The target was the UDP-N-acetylglucosamine transferase subunit ALG13 from Yarrowia lipolytica.

Target sequence: MHESSALSKLYNWDCSVVFIILNIYTTMLVLVTTGGTVPFEALIELVLSHESITTLSQLGFSKMRVQYGRGNRHIFTKHHKEGVMSITGFEYTDDLAGEMSRAHLVISHAGTGSVLDALRIGKHPVVVVNSKLMDNHQIEIAEELFRKRHLLVSGDTDSVGFIKALKMHREYLFETLPDPEEGILQRIIEETVSFM

Starting minibinder: MSKEEKRKELEKLLKRLQKKLKEAKKEAEKAGEEFEPAKERYEGKVSRGEEPSKEDTEENEQKNFNFASALLYYQHVSINVKKTKKKLAEL

Computed backbone of the complex, before any changes:
Amino acid sequence: MHESSALSKLYNWDCSVVFIILNIYTTMLVLVTTGGTVPFEALIELVLSHESITTLSQLGFSKMRVQYGRGNRHIFTKHHKEGVMSITGFEYTDDLAGEMSRAHLVISHAGTGSVLDALRIGKHPVVVVNSKLMDNHQIEIAEELFRKRHLLVSGDTDSVGFIKALKMHREYLFETLPDPEEGILQRIIEETVSFM
Amino acid sequence: MSKEEKRKELEKLLKRLQKKLKEAKKEAEKAGEEFEPAKERYEGKVSRGEEPSKEDTEENEQKNFNFASALLYYQHVSINVKKTKKKLAEL
């Protein structure tokens, strides 16, 4: 009895039926993190745009949590609109990995710590680089991790590219990291910066 | 890479993906069977105006996450099976 309706619809296992089940019977969460201190309004505006919300909803996401950073609540409330997704925001967490572990998709700024947090727990984030930052190491590290197929990268002013990355995430053949205790990510970072 | 080598690589990938698809289906079915009763218990209490316990809430959330994750993985593998078949047909 209690497995009846969702499982009976799955007997066909058509992609459209799976999509319907995801949207109707489950709740899926997107976590967006801009980091804790540096404002990244472009990312907040991008993820809260009509096109992004529509795309995420069509992919089956019904909830979004947005870390907007210390002192940036006004940026979040400025761009937040009621709609098809349940969107909440917060300034800071001391358990970002916990937030990420509860998400089915992580959208992150290019801060190396946030990116590493996601990768170490087996997430493959969509990373949005900040075109206004002068620090090339974050961008180069993110691009190297993309080349190694650990994540996807988009620019903060490239909404078309961002939407493409969201859609691609569902089908992209990511490489999994070997044992995280082996320091593979640290080695990639060191090799990337040494060629500069 | 020769056309023949590319065909063999794609056929090997397709076999691996088809095995993963069968496994993903079983995991999604298991996760769905575990989620449905947790969801009904949680929602049944809410609909009766009862306060769900902390255990009811946590189980519903965990089983929901497990089911959605399994369905996402199944969909991911299914898409890649279709893409690989298309590449083989175009070779």
């Amino acid at each position: 009895m209690h497995e009846s309706s969702a499982l009976s619809k799955l007997y066909n296992w058509d992609c459209s039926v799976v999509f319907i089940i995801l949207n109707i019977y489950t709740t899926m969460l997107v976590l967006v993190t801009t980091g804790g201190t540096v404002p990244f309004e472009a990312l907040i505006e991008l993820v809260l745009s009509h096109e992004s919300i529509t795309t995420l909803s069509q992919l089956g996401f019904s909830k979004m949590r947005v870390q907007y950073g210390r002192g940036n609540r006004h940026i979040f409330t400025k761009h937040h609109k009621e709609g098809v997704m349940s969107i909440t925001g917060f300034e800071y967490t001391d358990d970002l990995a916990g937030e990420m572990s509860r998400a089915h998709l992580v959208i992150s700024h290019a801060g190396t710590g946030s990116v590493l947090d996601a990768l170490r727990i087996g997430k493959h984030p969509v990373v949005v680089v900040n075109s206004k930052l002068m620090d090339n190491h974050q961008i180069e590290i993110a691009e190297e991790l993309f080349r190694k197929r650990h994540l996807l990268v988009s620019g903060d002013t490239d909404s078309v590219g961002f939407i493409k990355a969201l859609k691609m995430h569902r089908e992209y053949l990511f490489e999994t990291l070997p044992d995280p205790e082996e320091g593979i990510l640290q080695r990639i970072i060191e090799e990337t910066v040494s060629f500069m | 890479m020769s056309k023949e080598e590319k065909r063999k690589e794609l056929e090997k990938l397709l076999k691996r993906l088809q095995k993963k698809l069968k496994e993903a289906k079983k995991e999604a079915e298991k996760a769905g069977e575990e989620f449905e009763p947790a969801k009904e218990r949680y929602e049944g209490k809410v609909s009766r105006g009862e306060e769900p316990s902390k255990e009811d809430t946590e189980e519903n959330e965990q089983k929901n996450f497990n089911f959605a994750s399994a369905l996402l993985y199944y969909q991911h593998v299914s898409i890649n099976v279709k893409k690989t078949k298309k590449k083989l047909a175009e070779l």

Every structure and every effect on binding here was computed, not measured.

## Variant 1: P37N/A68Y/S69Q/I79R

On the binder's second helix, A68 sat against target T26, M28 and H104, S69 grazed H104, and I79 met E171. P37, on the first helix, had no steady contact. Predicted binding came out far behind the start, with no reliable pose. Perhaps tyrosine overfilled the alanine's space, but the edits were not separated.

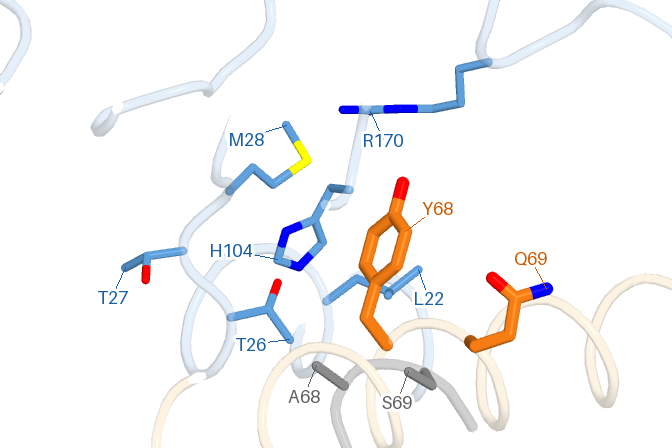
A68Y and S69Q near target T26, M28 and H104, with old side chains gray, new ones orange and target residues blue. The close-ups each come from a single predicted structure, whose polar contacts are dashed; the description keeps to bonds found in a majority of the models.

## Variant 2: E29Y/P37Y/Q75D

Binder E29, on the first helix, touched target W13, and Q75 hydrogen-bonded to target R170. These substitutions were about neutral for predicted affinity. Y29 moved to target Y11, Y37 stayed free, and D75 formed a salt bridge with R170. Lost hydrophobic contacts nearby may have offset that pairing.

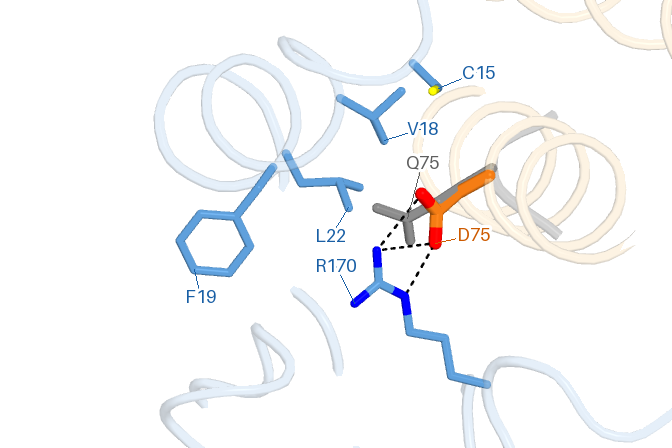
Q75D near target V18 and R170.

## Variant 3: A68Y/I79Y/N80F

Besides revisiting A68 and I79, this variant changed binder N80, which bonded to target E171's backbone and touched L173. Incorporating the edits sharply reduced modelled affinity, leaving no trustworthy pose. Crowding by tyrosine 68 was again a suspect.

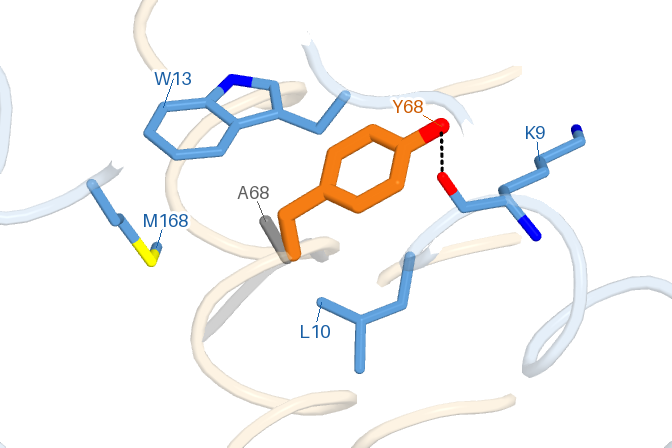
A68Y near target L10 and W13, with the old binder overlaid on the new pose.

## Variant 4: Y74R

Binder Y74 lay against target W13 and V18 and hydrogen-bonded to W13's backbone. Swapped into the starting design, arginine severely impaired predicted binding, and placement became uncertain. A flexible, charged chain probably could not replace a ring on this hydrophobic patch.

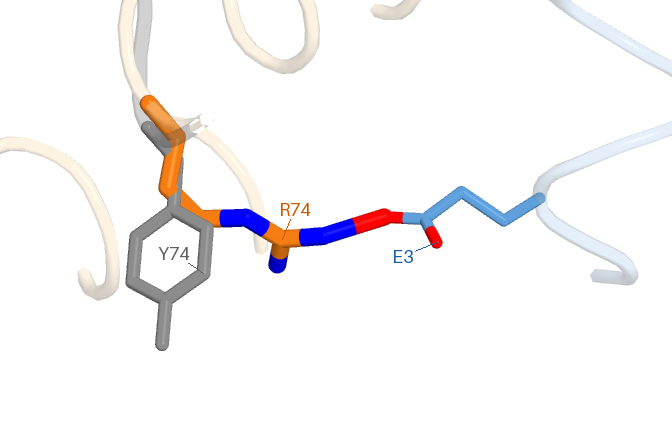
Y74R near target E3, with the old binder overlaid on the new pose.

## Variant 5: F65H

Binder F65 rested on target R102 and H104. With histidine, the target was predicted to be held slightly more tightly, making this the best design so far. The ring kept both contacts and added a hydrogen bond to R102's backbone, plausibly explaining the small gain.

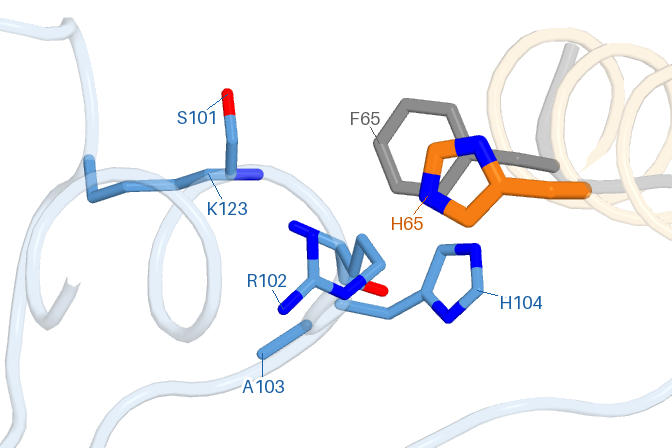
F65H beside target R102 and H104.

## Variant 6: S69T/Y74F/K83R

Binder S69 now hydrogen-bonded to target H104, Y74 still held W13, and K83 paired with E171. Computed affinity after these edits stood below that of the best design so far. T69 and R83 preserved their interactions, while F74 kept its packing but lost the backbone bond. The missing hydroxyl seemed the likeliest cause.

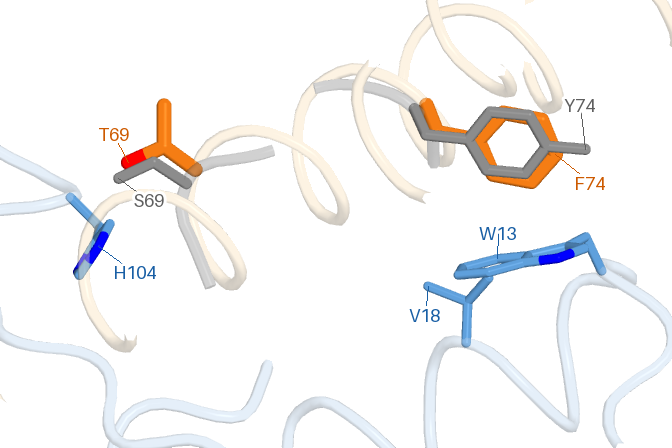
Y74F and S69T with target W13, V18 and H104.

## Variant 7: F67I/L71Y/L72T

In the middle of the second helix, F67 touched target A6, I21 and T26; L71 met V18 and L22; and L72 met M28, H104 and R170. The variant fell far behind the best design so far in predicted binding, without a dependable pose. Reshaping this hydrophobic core presumably spoiled its fit.

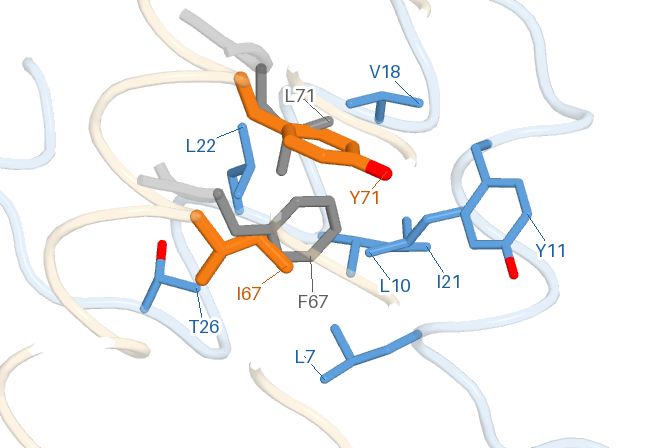
L71Y and F67I near target V18, I21, L22 and T26.

## Variant 8: L17F/E36Q/H65Q/L72E

Along with H65 and L72, this changed binder L17, which brushed target L173, and E36, which bonded to target S5, A6 and L7. The substitutions greatly reduced predicted affinity, and no convincing complex emerged. Burying a charge at 72 may have been costly.

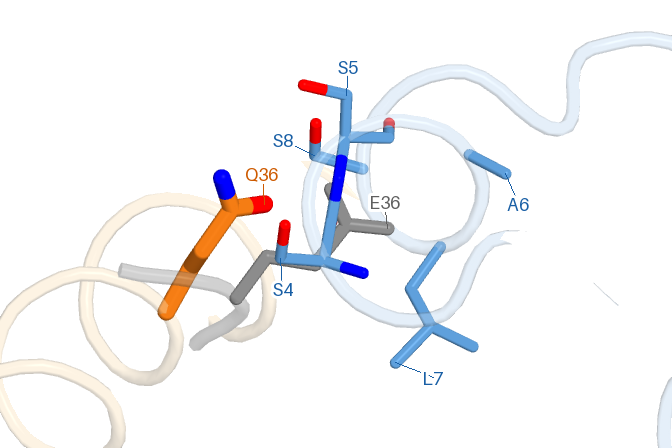
E36Q near target S5, A6 and L7.

## Variant 9: N64D/H65F/Q75E

Binder N64 bonded to the target backbone at Y25 and T27, H65 to R102's backbone, and Q75 to R170. Incorporating these edits left expected affinity essentially unaltered. D64 still bonded to T27, F65 lost its hydrogen bond, and E75 formed a salt bridge with R170. Small gains and losses may have cancelled.

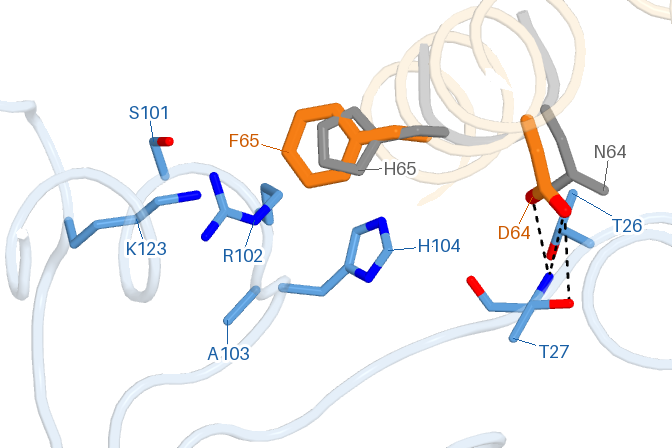
H65F and N64D near target T27, R102 and H104.

## Variant 10: E29D/Q75E/H76N

Binder E29 touched target W13, Q75 bonded to R170, and H76 bonded to R170's backbone while touching E171. Swapped in, the edits boosted predicted binding greatly and were carried forward. D29 stayed on W13, E75 made the salt bridge, and N76 bonded to the backbones of both target R170 and Y172. Since acids at 75 had brought no evident gain earlier, asparagine's compact amide was the likelier contributor, though it was never tested alone.

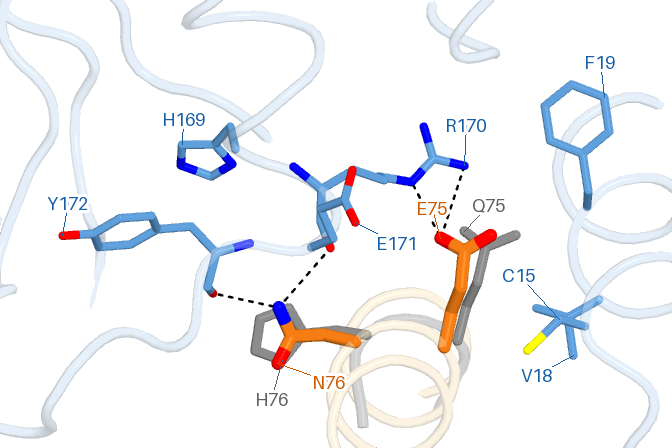
H76N and Q75E near target R170, E171 and Y172.

## Variant 11: D29F/N60H/N64D/E75Q

Binder D29 met target W13, N64 met T26 and T27, and E75 paired with R170; N60 had no steady partner. With these edits, the target was predicted to be held about equally tightly. F29 kept W13, H60 stayed free, D64 added a bond to T27, and Q75 hydrogen-bonded to R170. The salt bridge therefore appeared dispensable.

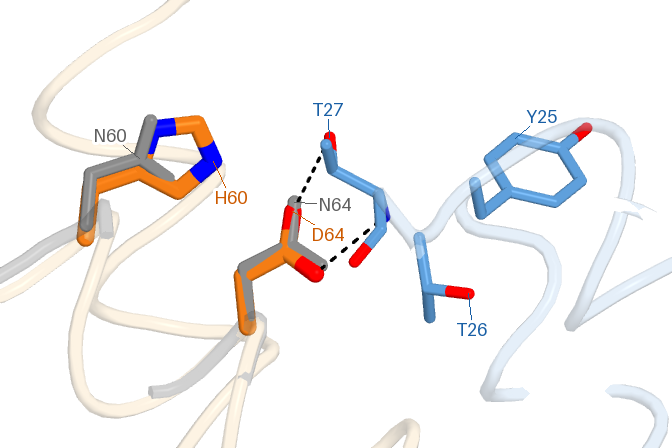
N64D and N60H with target Y25, T26 and T27.

## Variant 12: D29Q/F35Y/A68S/N76V

Binder D29 touched target W13, F35 touched Y25, A68 sat against T26 and H104, and N76 held its backbone partners. Modelled affinity afterward stood below that of the best design so far. Q29, Y35 and S68 gained hydrogen bonds to target Y11, Y25 and H104, respectively, but V76 merely leaned on E171 and L173. Losing backbone bonds from binder positions 76, 65 and 74 probably outweighed those additions.

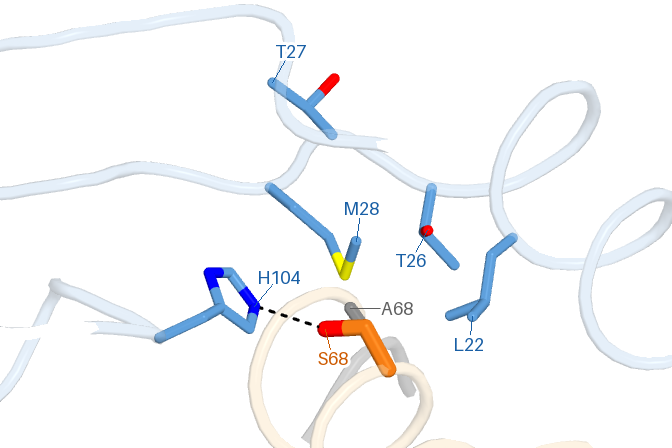
A68S near target T26 and H104.

## Variant 13: L17W/H65I/S78F

Binder L17 and S78 skimmed target L173 and C15, respectively, while H65 now bonded to S101, R102 and H104. Predicted binding came out far behind the best design so far. With no reliable pose, contacts could not explain why, though the added bulk may have clashed.

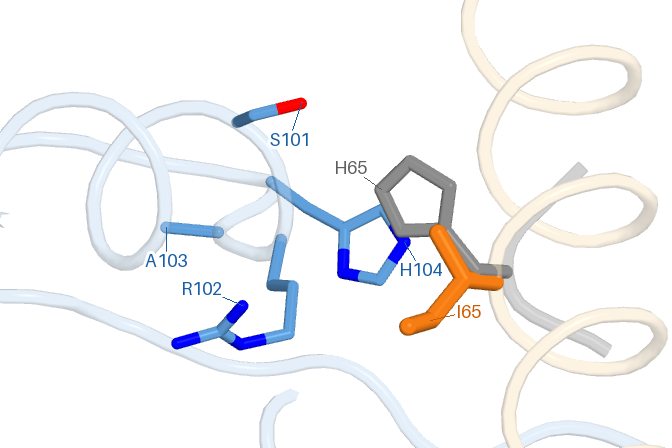
H65I near target S101, R102 and H104.

## Variant 14: D29E/G44S/R48K/H65F

Binder G44 and R48, on the first helix, lacked steady contacts; D29 and H65 had the partners just described. The substitutions were roughly neutral for computed affinity. E29 kept target W13, and F65 covered target S101, R102 and H104 without hydrogen bonds, suggesting that the ring supplied most of that position's value.

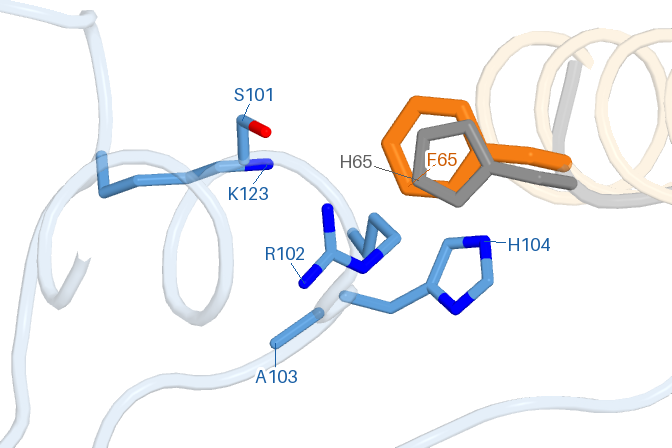
H65F beside target S101, R102 and H104.

## Variant 15: K12A/G32L/H65F/S78L

Binder K12 and G32, on the first helix, had no steady partners, S78 grazed target C15, and H65 bonded around R102. Incorporating these edits slightly boosted predicted affinity, and they were kept. L32 reached target L7 and W13, L78 met D14 and C15, F65 retained the ring's packing, and A12 stayed free. The leucines plausibly helped by extending the nonpolar contact surface.

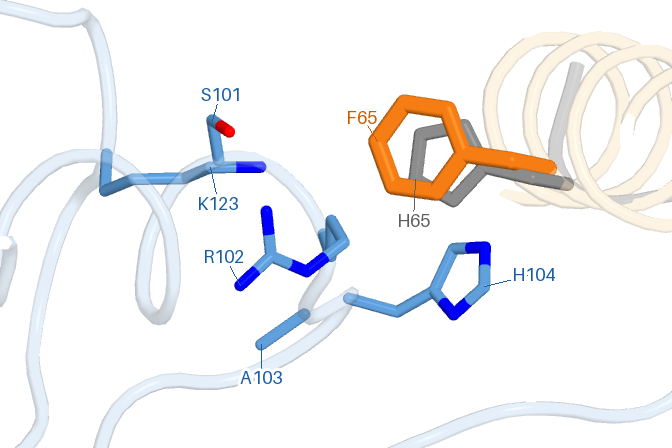
H65F with target S101, R102, H104 and K123.

## What this target wants

The best design overall was variant 15, which carried K12A/E29D/G32L/Q75E/H76N/S78L and stood far above the start in predicted binding.

Final sequence: MSKEEKRKELEALLKRLQKKLKEAKKEADKALEEFEPAKERYEGKVSRGEEPSKEDTEENEQKNFNFASALLYYENVLINVKKTKKKLAEL

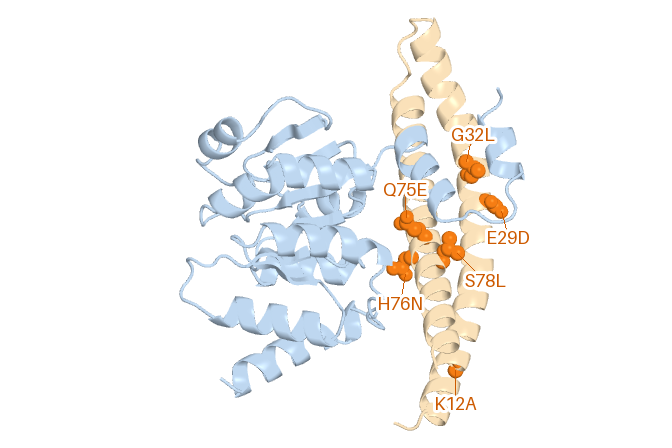
The final complex, with the target pale blue, the binder pale orange and side chains differing from the start as orange spheres.

So what did the predictions favor? The binder's second helix carried most of the interface, with hydrophobic F67, L71 and L72 around a small A68. Tyrosine at 74 offered target W13 both a ring and a hydroxyl, and asparagine at 76 reached the target backbone at R170 and Y172. Binder position 65 accepted histidine or phenylalanine, 75 accepted an acid or an amide, and 29 was permissive. Leucines at 32 and 78 accompanied a modest gain.

The clearest thing to avoid was arginine at 74. Bulk at 68, polar residues at 72, phenylalanine at 74 and valine at 76 also looked unfavorable, although each was seen only alongside other edits.